The target was UPF0301 protein DBW60_04635, from Bacteria.

Target sequence: MKNLTNQIIIAMPHMQDDRFKKSVVLIFEHNMNGATGLIINKEIEKNISSKIINNLNENNDLEINSQIPMYFGGPLASERGLILHNSKGLAKDSIKIANELFLSSHINSIVKAEYMDKCNYKFMLGYAGWSSKQLDSEIENGDWIMQEAYSDFIFNKSGKQMWELAISSLGIEISDISTQGGIS

Starting nanobody, numbered sequentially along the chain: EVQLVESGGGVVQPGGSLRLSCAASGFSIQLYPMYWYRQAAGIERELIASIDHWGITEYVDSVKGRFTISRDNSENTMYLQMNSLRAEDTGLYYCARLRPDARSPDGEHLYWGQGTLVTVSS

Predicted complex (target, then binder):
């Protein structure tokens, strides 16, 4: 079965799991024991994210702008954040996902990003996770479509429209999708 | 493949110190919560220390103030500094990494190392 590490998966319109409906997920680990990923297109409501950022600043002696958007990365470990970004120099320990696409756990990098020219980022809370062979099974069942991860798609699409654009780019028109939720 | 290899165990006198290492491969240690467990004879493995991906640490009361968990992301290695060792600290020490699983959201699924033996003698 194809290894999905560093790839994007796009939820098909018939997805019934409320946690993943209309989601676009970046997979950063996929092996025989399971998979881990980040939902990249679900923005947290601004009033909620402002409170979270204020609490993070207080508890960690940080000065993150409370108005920056935050994203719901998944239902697991929701108090823990990762930073998806396009600047190699933002943090020394950044993990390369693809060209101009990196993942880091250094939360103070968000403050630094405001001083870096042409730095795009998404601040993610939580993870999506799959048990052994579960993601493989969901792919075989047609629940997800795979796509290469690249920086322009991830940072230049609005969070709410990213899914629609991804589905549309695959030749599936939203207006043609029936109440049955499949592609046919 | 995820691999965790512990080292640094040995025999030490009460009041002594040891530093355990957990070298990780197949993943970047900064992306996951990591844990130290120990197993004394006749007892199930017990969680003793944790470090999350932001570097926030937690300890059980019996080791708090004596043990320090840390990590070095550039070496992809987690450590456990054990000071003021006691006979009751004798046991097999395991490092572990969280395995996220949507079916079991509390993190009960873990990847385990092989363990390293610590003996506090006398």

All structures and binding outcomes below were computed, and none came from an experiment.

## Variant 1: Pro33→Arg

Pro33, in the binder's CDR1, rested against the target's Arg80. The Pro33→Arg variant was predicted to bind far less favorably than the starting design, which served as the first reference. No reliable pose emerged, but placing a long, positive side chain beside another arginine may have caused repulsion and crowding.

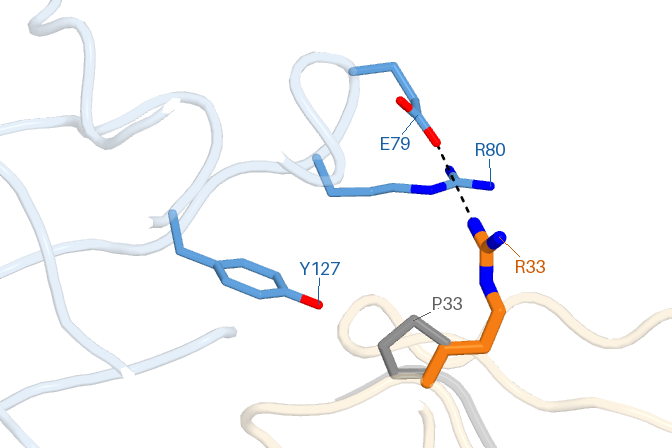
Pro33→Arg, with the old side chain in gray, the new one in orange and target residues Glu79, Arg80 and Tyr127 in blue. Here and below, any dashes link polar atoms that lie close in one sampled model; some don't hold up in repeat predictions, and the text doesn't count them.

## Variant 2: Tyr32→Asn

Tyr32 in CDR1 touched the target's Phe28, Glu29 and Thr36 and hydrogen-bonded to the last two. Tyr32→Asn in the binder greatly weakened predicted binding. The modelled complex was too uncertain to interpret, though asparagine was probably too short to replace both the ring's packing and the hydroxyl's reach.

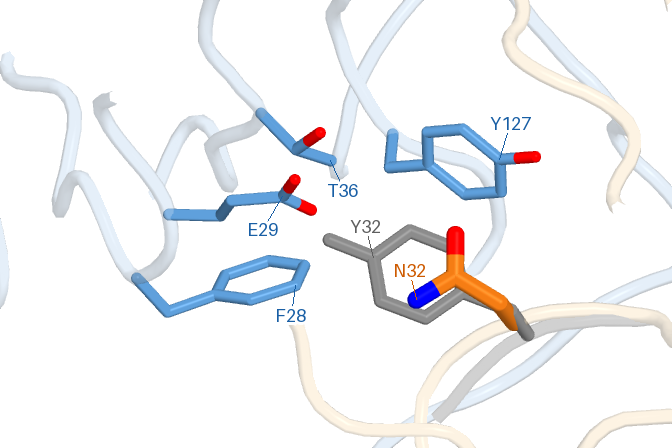
Tyr32→Asn beside target residues Phe28, Glu29, Thr36 and Tyr127.

## Variant 3: Trp54→Tyr

Trp54 in CDR2 lay against the target's Leu56, Arg80, Gly81 and Ile107, with a hydrogen bond to the Gly81 backbone. The Trp54→Tyr variant was predicted to bind worse than the reference. Its placement was unreliable, so the contacts offered no explanation.

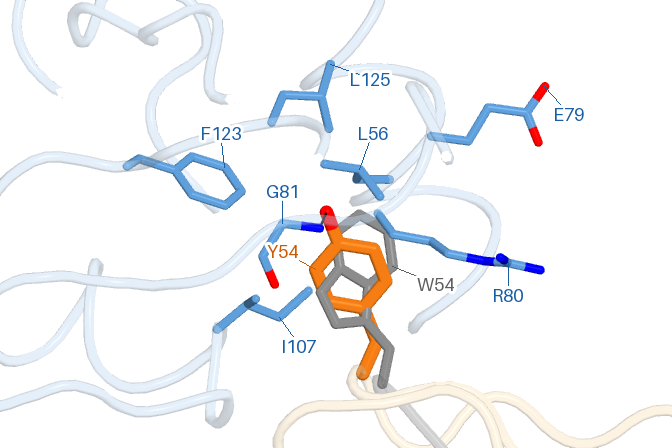
Trp54→Tyr among target residues Leu56, Arg80, Gly81 and Ile107.

## Variant 4: Pro33→Tyr

Here Pro33→Tyr was examined, replacing the CDR1 proline next to the target's Arg80. Computed binding was sharply diminished, and no dependable pose was found. Since neutral tyrosine and charged arginine both fared badly, excess bulk or the loss of proline's rigidity seemed a likelier cause than charge alone.

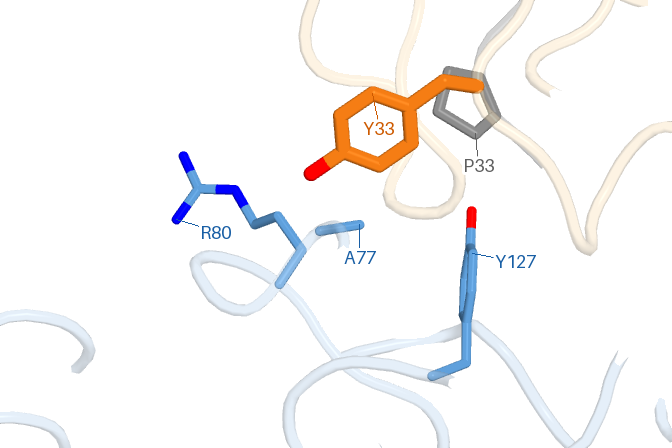
Pro33→Tyr near target residues Ala77, Arg80 and Tyr127.

## Variant 5: Ala102→His

Ala102 in CDR3 made only a backbone-to-backbone hydrogen bond with the target's Gly129. In the modelled complex, the Ala102→His variant bound more favorably than the reference and replaced it.

Histidine kept that bond, added another from its side chain to the Gly129 backbone, and bonded through its own backbone to the target's Arg19. It also packed against target residues Phe20, Pro75, Leu76, Gly129 and Trp130, apparently filling space that alanine had left empty.

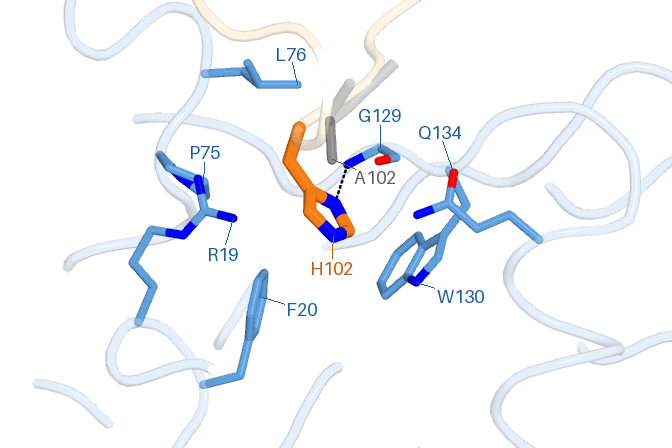
Ala102→His among target residues Arg19, Phe20, Pro75, Leu76, Gly129 and Trp130.

## Variant 6: Trp54→Phe

In the new reference, the binder's Trp54 contacted target residues Leu56, Gly81, Ile107, Phe123 and Leu125, and still hydrogen-bonded to Gly81. Trp54→Phe weakened predicted binding. Phenylalanine preserved much of the packing and touched the target's Arg80, but lost Leu125 and the hydrogen bond. This suggested that an aromatic ring alone could not substitute for the larger indole and its NH donor.

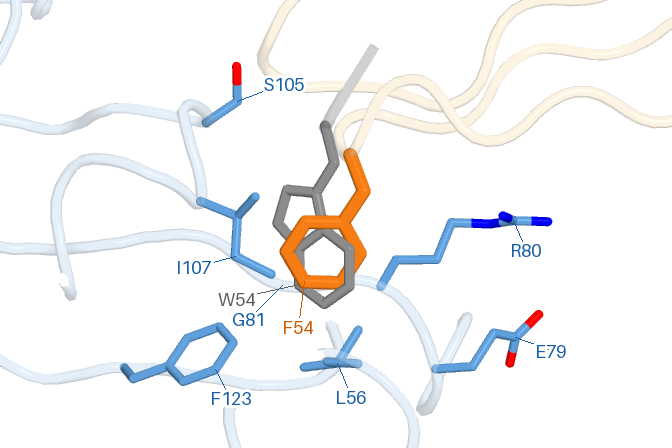
Trp54→Phe with target residues Leu56, Arg80, Gly81, Ile107 and Phe123.

## Variant 7: Trp54→Leu

Trp54→Leu put an aliphatic side chain in place of the indole that spanned the target's Gly81 and the hydrophobic patch around Ile107. The variant was expected to bind worse than the reference. Leucine retained only the Ile107 contact, and a few contacts gained elsewhere apparently did not repay the lost packing and hydrogen bond.

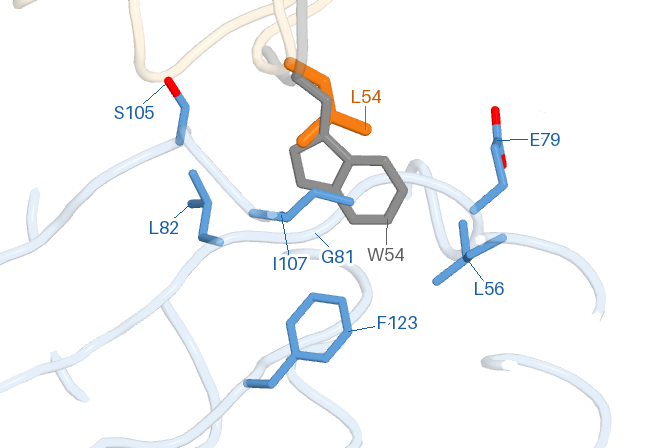
Trp54→Leu with target residues Leu56, Gly81, Ile107 and Phe123.

## Variant 8: His102→Leu

This variant carried His102→Leu, removing the CDR3 ring that touched the target's Phe20, Leu76 and Trp130 and bonded to Gly129. Modelled binding was diminished, so histidine stayed.

Leucine occupied much the same site and kept the backbone bond to Gly129. However, it lost the side-chain bond to that residue, the bond to the target's Arg19 and the Trp130 contact. The site seemed to reward hydrogen bonding as well as bulk.

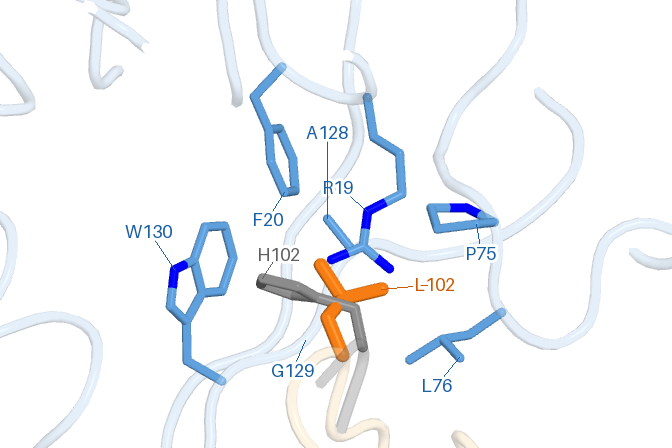
His102→Leu among target residues Arg19, Phe20, Leu76, Gly129 and Trp130.

## Variant 9: Trp54→Thr

Trp54→Thr introduced a small polar residue where tryptophan had reached the target's Leu56, Gly81, Ile107, Phe123 and Leu125. The variant was predicted to bind less favorably than the reference. Threonine only grazed the target's Ser105 and Ile107, and was presumably too short to cover the patch or reach Gly81.

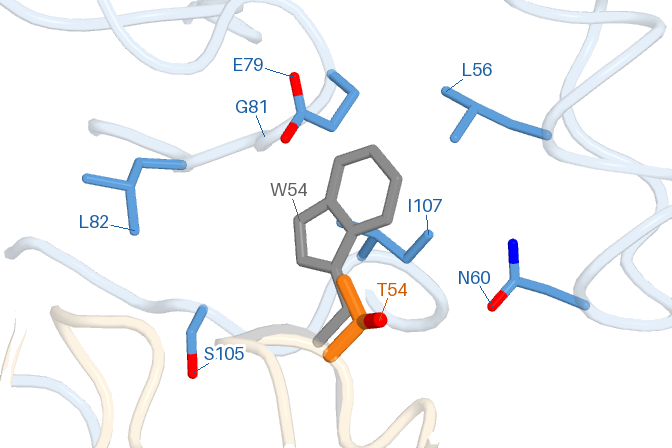
Trp54→Thr near target residues Leu56, Gly81, Ser105 and Ile107.

## Variant 10: Pro100→Ala

Pro100 in CDR3 made glancing contacts with the target's Ala35, Thr36, Leu76, Tyr127, Gly129 and Trp130. Pro100→Ala in the binder weakened computed binding. Alanine brushed the same residues except Tyr127, so the contacts explained little. Proline may have helped by holding the loop in shape near the binder's His102.

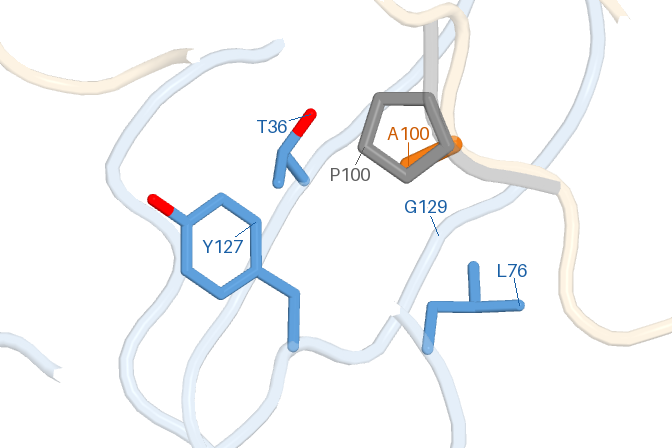
Pro100→Ala beside target residues Thr36, Leu76, Tyr127 and Gly129.

## Variant 11: His53→Asn

His53 in CDR2 pressed against the target's Arg80, Gly81, Leu82 and Ser105. Its side chain hydrogen-bonded to the Gly81 backbone, and its own backbone to Ser105. The His53→Asn variant was predicted to bind better and became the reference, with His102 retained.

Asparagine kept both bonds but gave up the packing, while the binder's neighboring Asp52 regained contact with Arg80. The smaller side chain may have relieved crowding, although the contacts alone did not establish this.

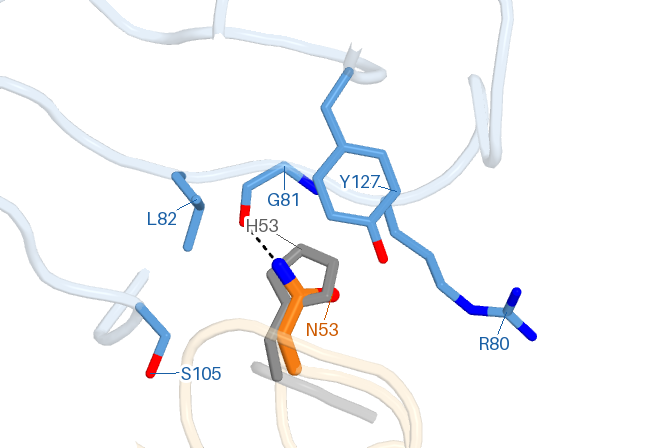
His53→Asn with target residues Arg80, Gly81, Leu82 and Ser105.

## Variant 12: Glu58→Lys

Here Glu58→Lys reversed the charge of a CDR2 residue that had no persistent contact with the target. Predicted binding was essentially unaffected, and the mutation was not kept. Lysine found no lasting partner either. Despite some contact shifts elsewhere, the position probably lay too far from the target for its charge to matter.

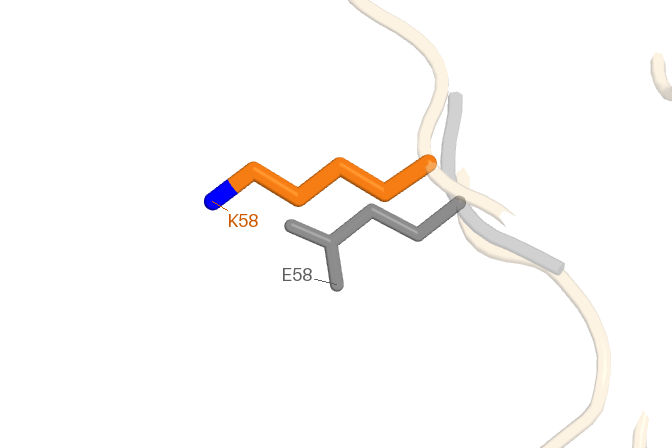
Glu58→Lys, with no target residue near enough to be shown.

## Variant 13: Leu31→Val

Leu31 in CDR1 sat within a hydrophobic cluster formed by the target's Phe28, Leu82, Ile95 and Leu103. The Leu31→Val variant was computed to bind less favorably than the reference. Valine kept Phe28 and Leu82 and made a backbone hydrogen bond to the target's Tyr127, but no longer reached Ile95 or Leu103. Being one carbon shorter, it likely left the pocket partly unfilled.

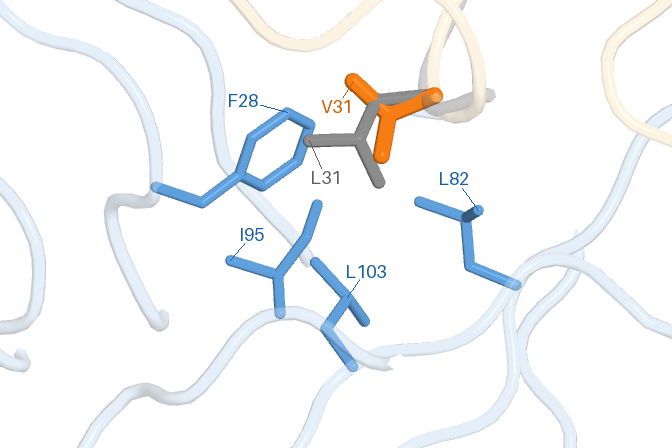
Leu31→Val among target residues Phe28, Leu82, Ile95 and Leu103.

## Variant 14: Asn53→Thr

The binder's Asn53 held hydrogen bonds to the target's Gly81 and Ser105. Asn53→Thr strengthened predicted binding and was carried forward alongside His102.

Threonine preserved both bonds and added packing against the target's Leu82, plausibly through its methyl group and without the bulk of histidine. Elsewhere, the binder's Glu108 gained a hydrogen bond to the backbone of target Ala77, while binder residues Gln30 and Tyr32 lost some packing, so the effect may not have been purely local.

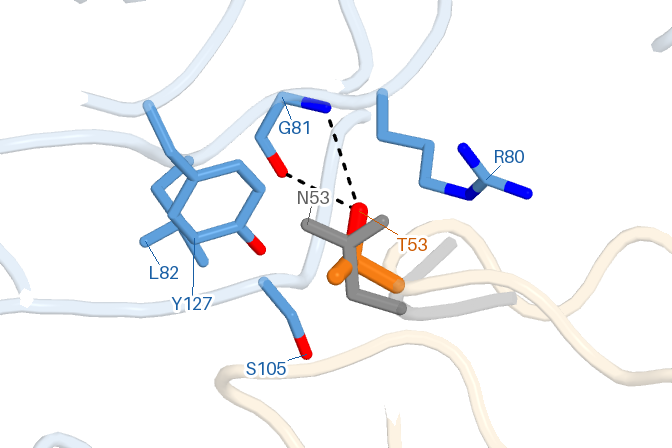
Asn53→Thr with target residues Arg80, Gly81, Leu82 and Ser105.

## Variant 15: Trp54→Tyr

Trp54→Tyr was now made with Thr53 and His102 present in the binder. Tryptophan had contacted the target's Leu56, Arg80, Gly81, Ile107, Phe123 and Leu125 and bonded to the Gly81 backbone. The variant was predicted to bind worse than the reference.

Tyrosine touched target residues Gly81, Ile107 and Ile110 and formed a backbone-to-backbone bond with Ile107, but lost the Gly81 bond and the remaining packing. Its single ring and hydroxyl apparently could not reproduce the indole's shape and donor position.

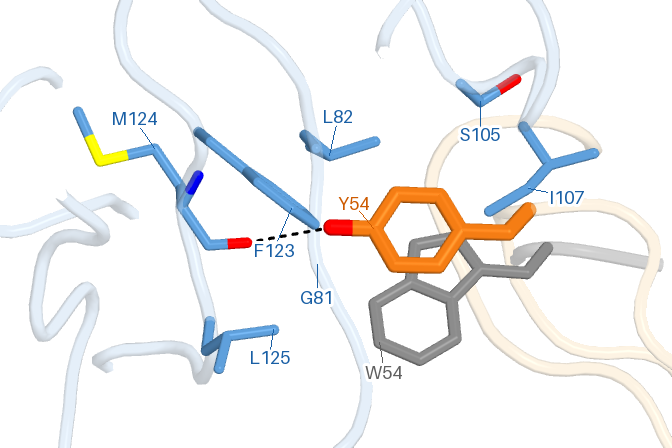
Trp54→Tyr near target residues Gly81, Ile107, Phe123 and Leu125.

## Final design

The best design in the series was His53→Thr + Ala102→His, which was predicted to bind far better than the starting nanobody.

Final sequence: EVQLVESGGGVVQPGGSLRLSCAASGFSIQLYPMYWYRQAAGIERELIASIDTWGITEYVDSVKGRFTISRDNSENTMYLQMNSLRAEDTGLYYCARLRPDHRSPDGEHLYWGQGTLVTVSS

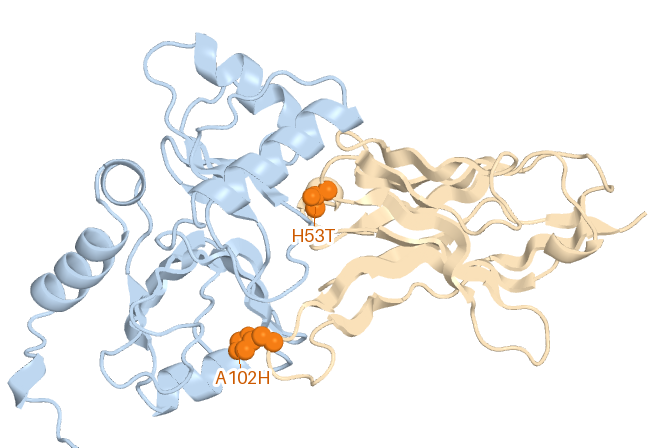
The whole final complex, with the target in pale blue, the binder in pale orange and the side chains that differ from the start as orange spheres.

## What the predictions favored

In CDR1, the predictions favored a hydrophobic Leu31 long enough to reach the target's Ile95 and Leu103, an aromatic Tyr32 bonding to the target's Glu29 and Thr36, and a compact Pro33. In CDR2, they preferred a small hydrogen-bonding residue at 53, with threonine the best tried, and tryptophan at 54 to cover the hydrophobic patch. Both side chains bonded to the target's Gly81 backbone. In CDR3, they favored a rigid Pro100 and a His102 that combined packing with bonds to the target's Gly129. The final model also showed salt bridges from binder Arg97 and Arg103 to target Glu29 and Glu138, respectively, though no variant tested them.

The changes most worth avoiding were bulky residues at binder position 33 and shortening Tyr32 to asparagine, which cost the most predicted binding. The predictions also disfavored shrinking Leu31 or Trp54, exchanging Pro100 for alanine, and placing a purely hydrophobic side chain at 102.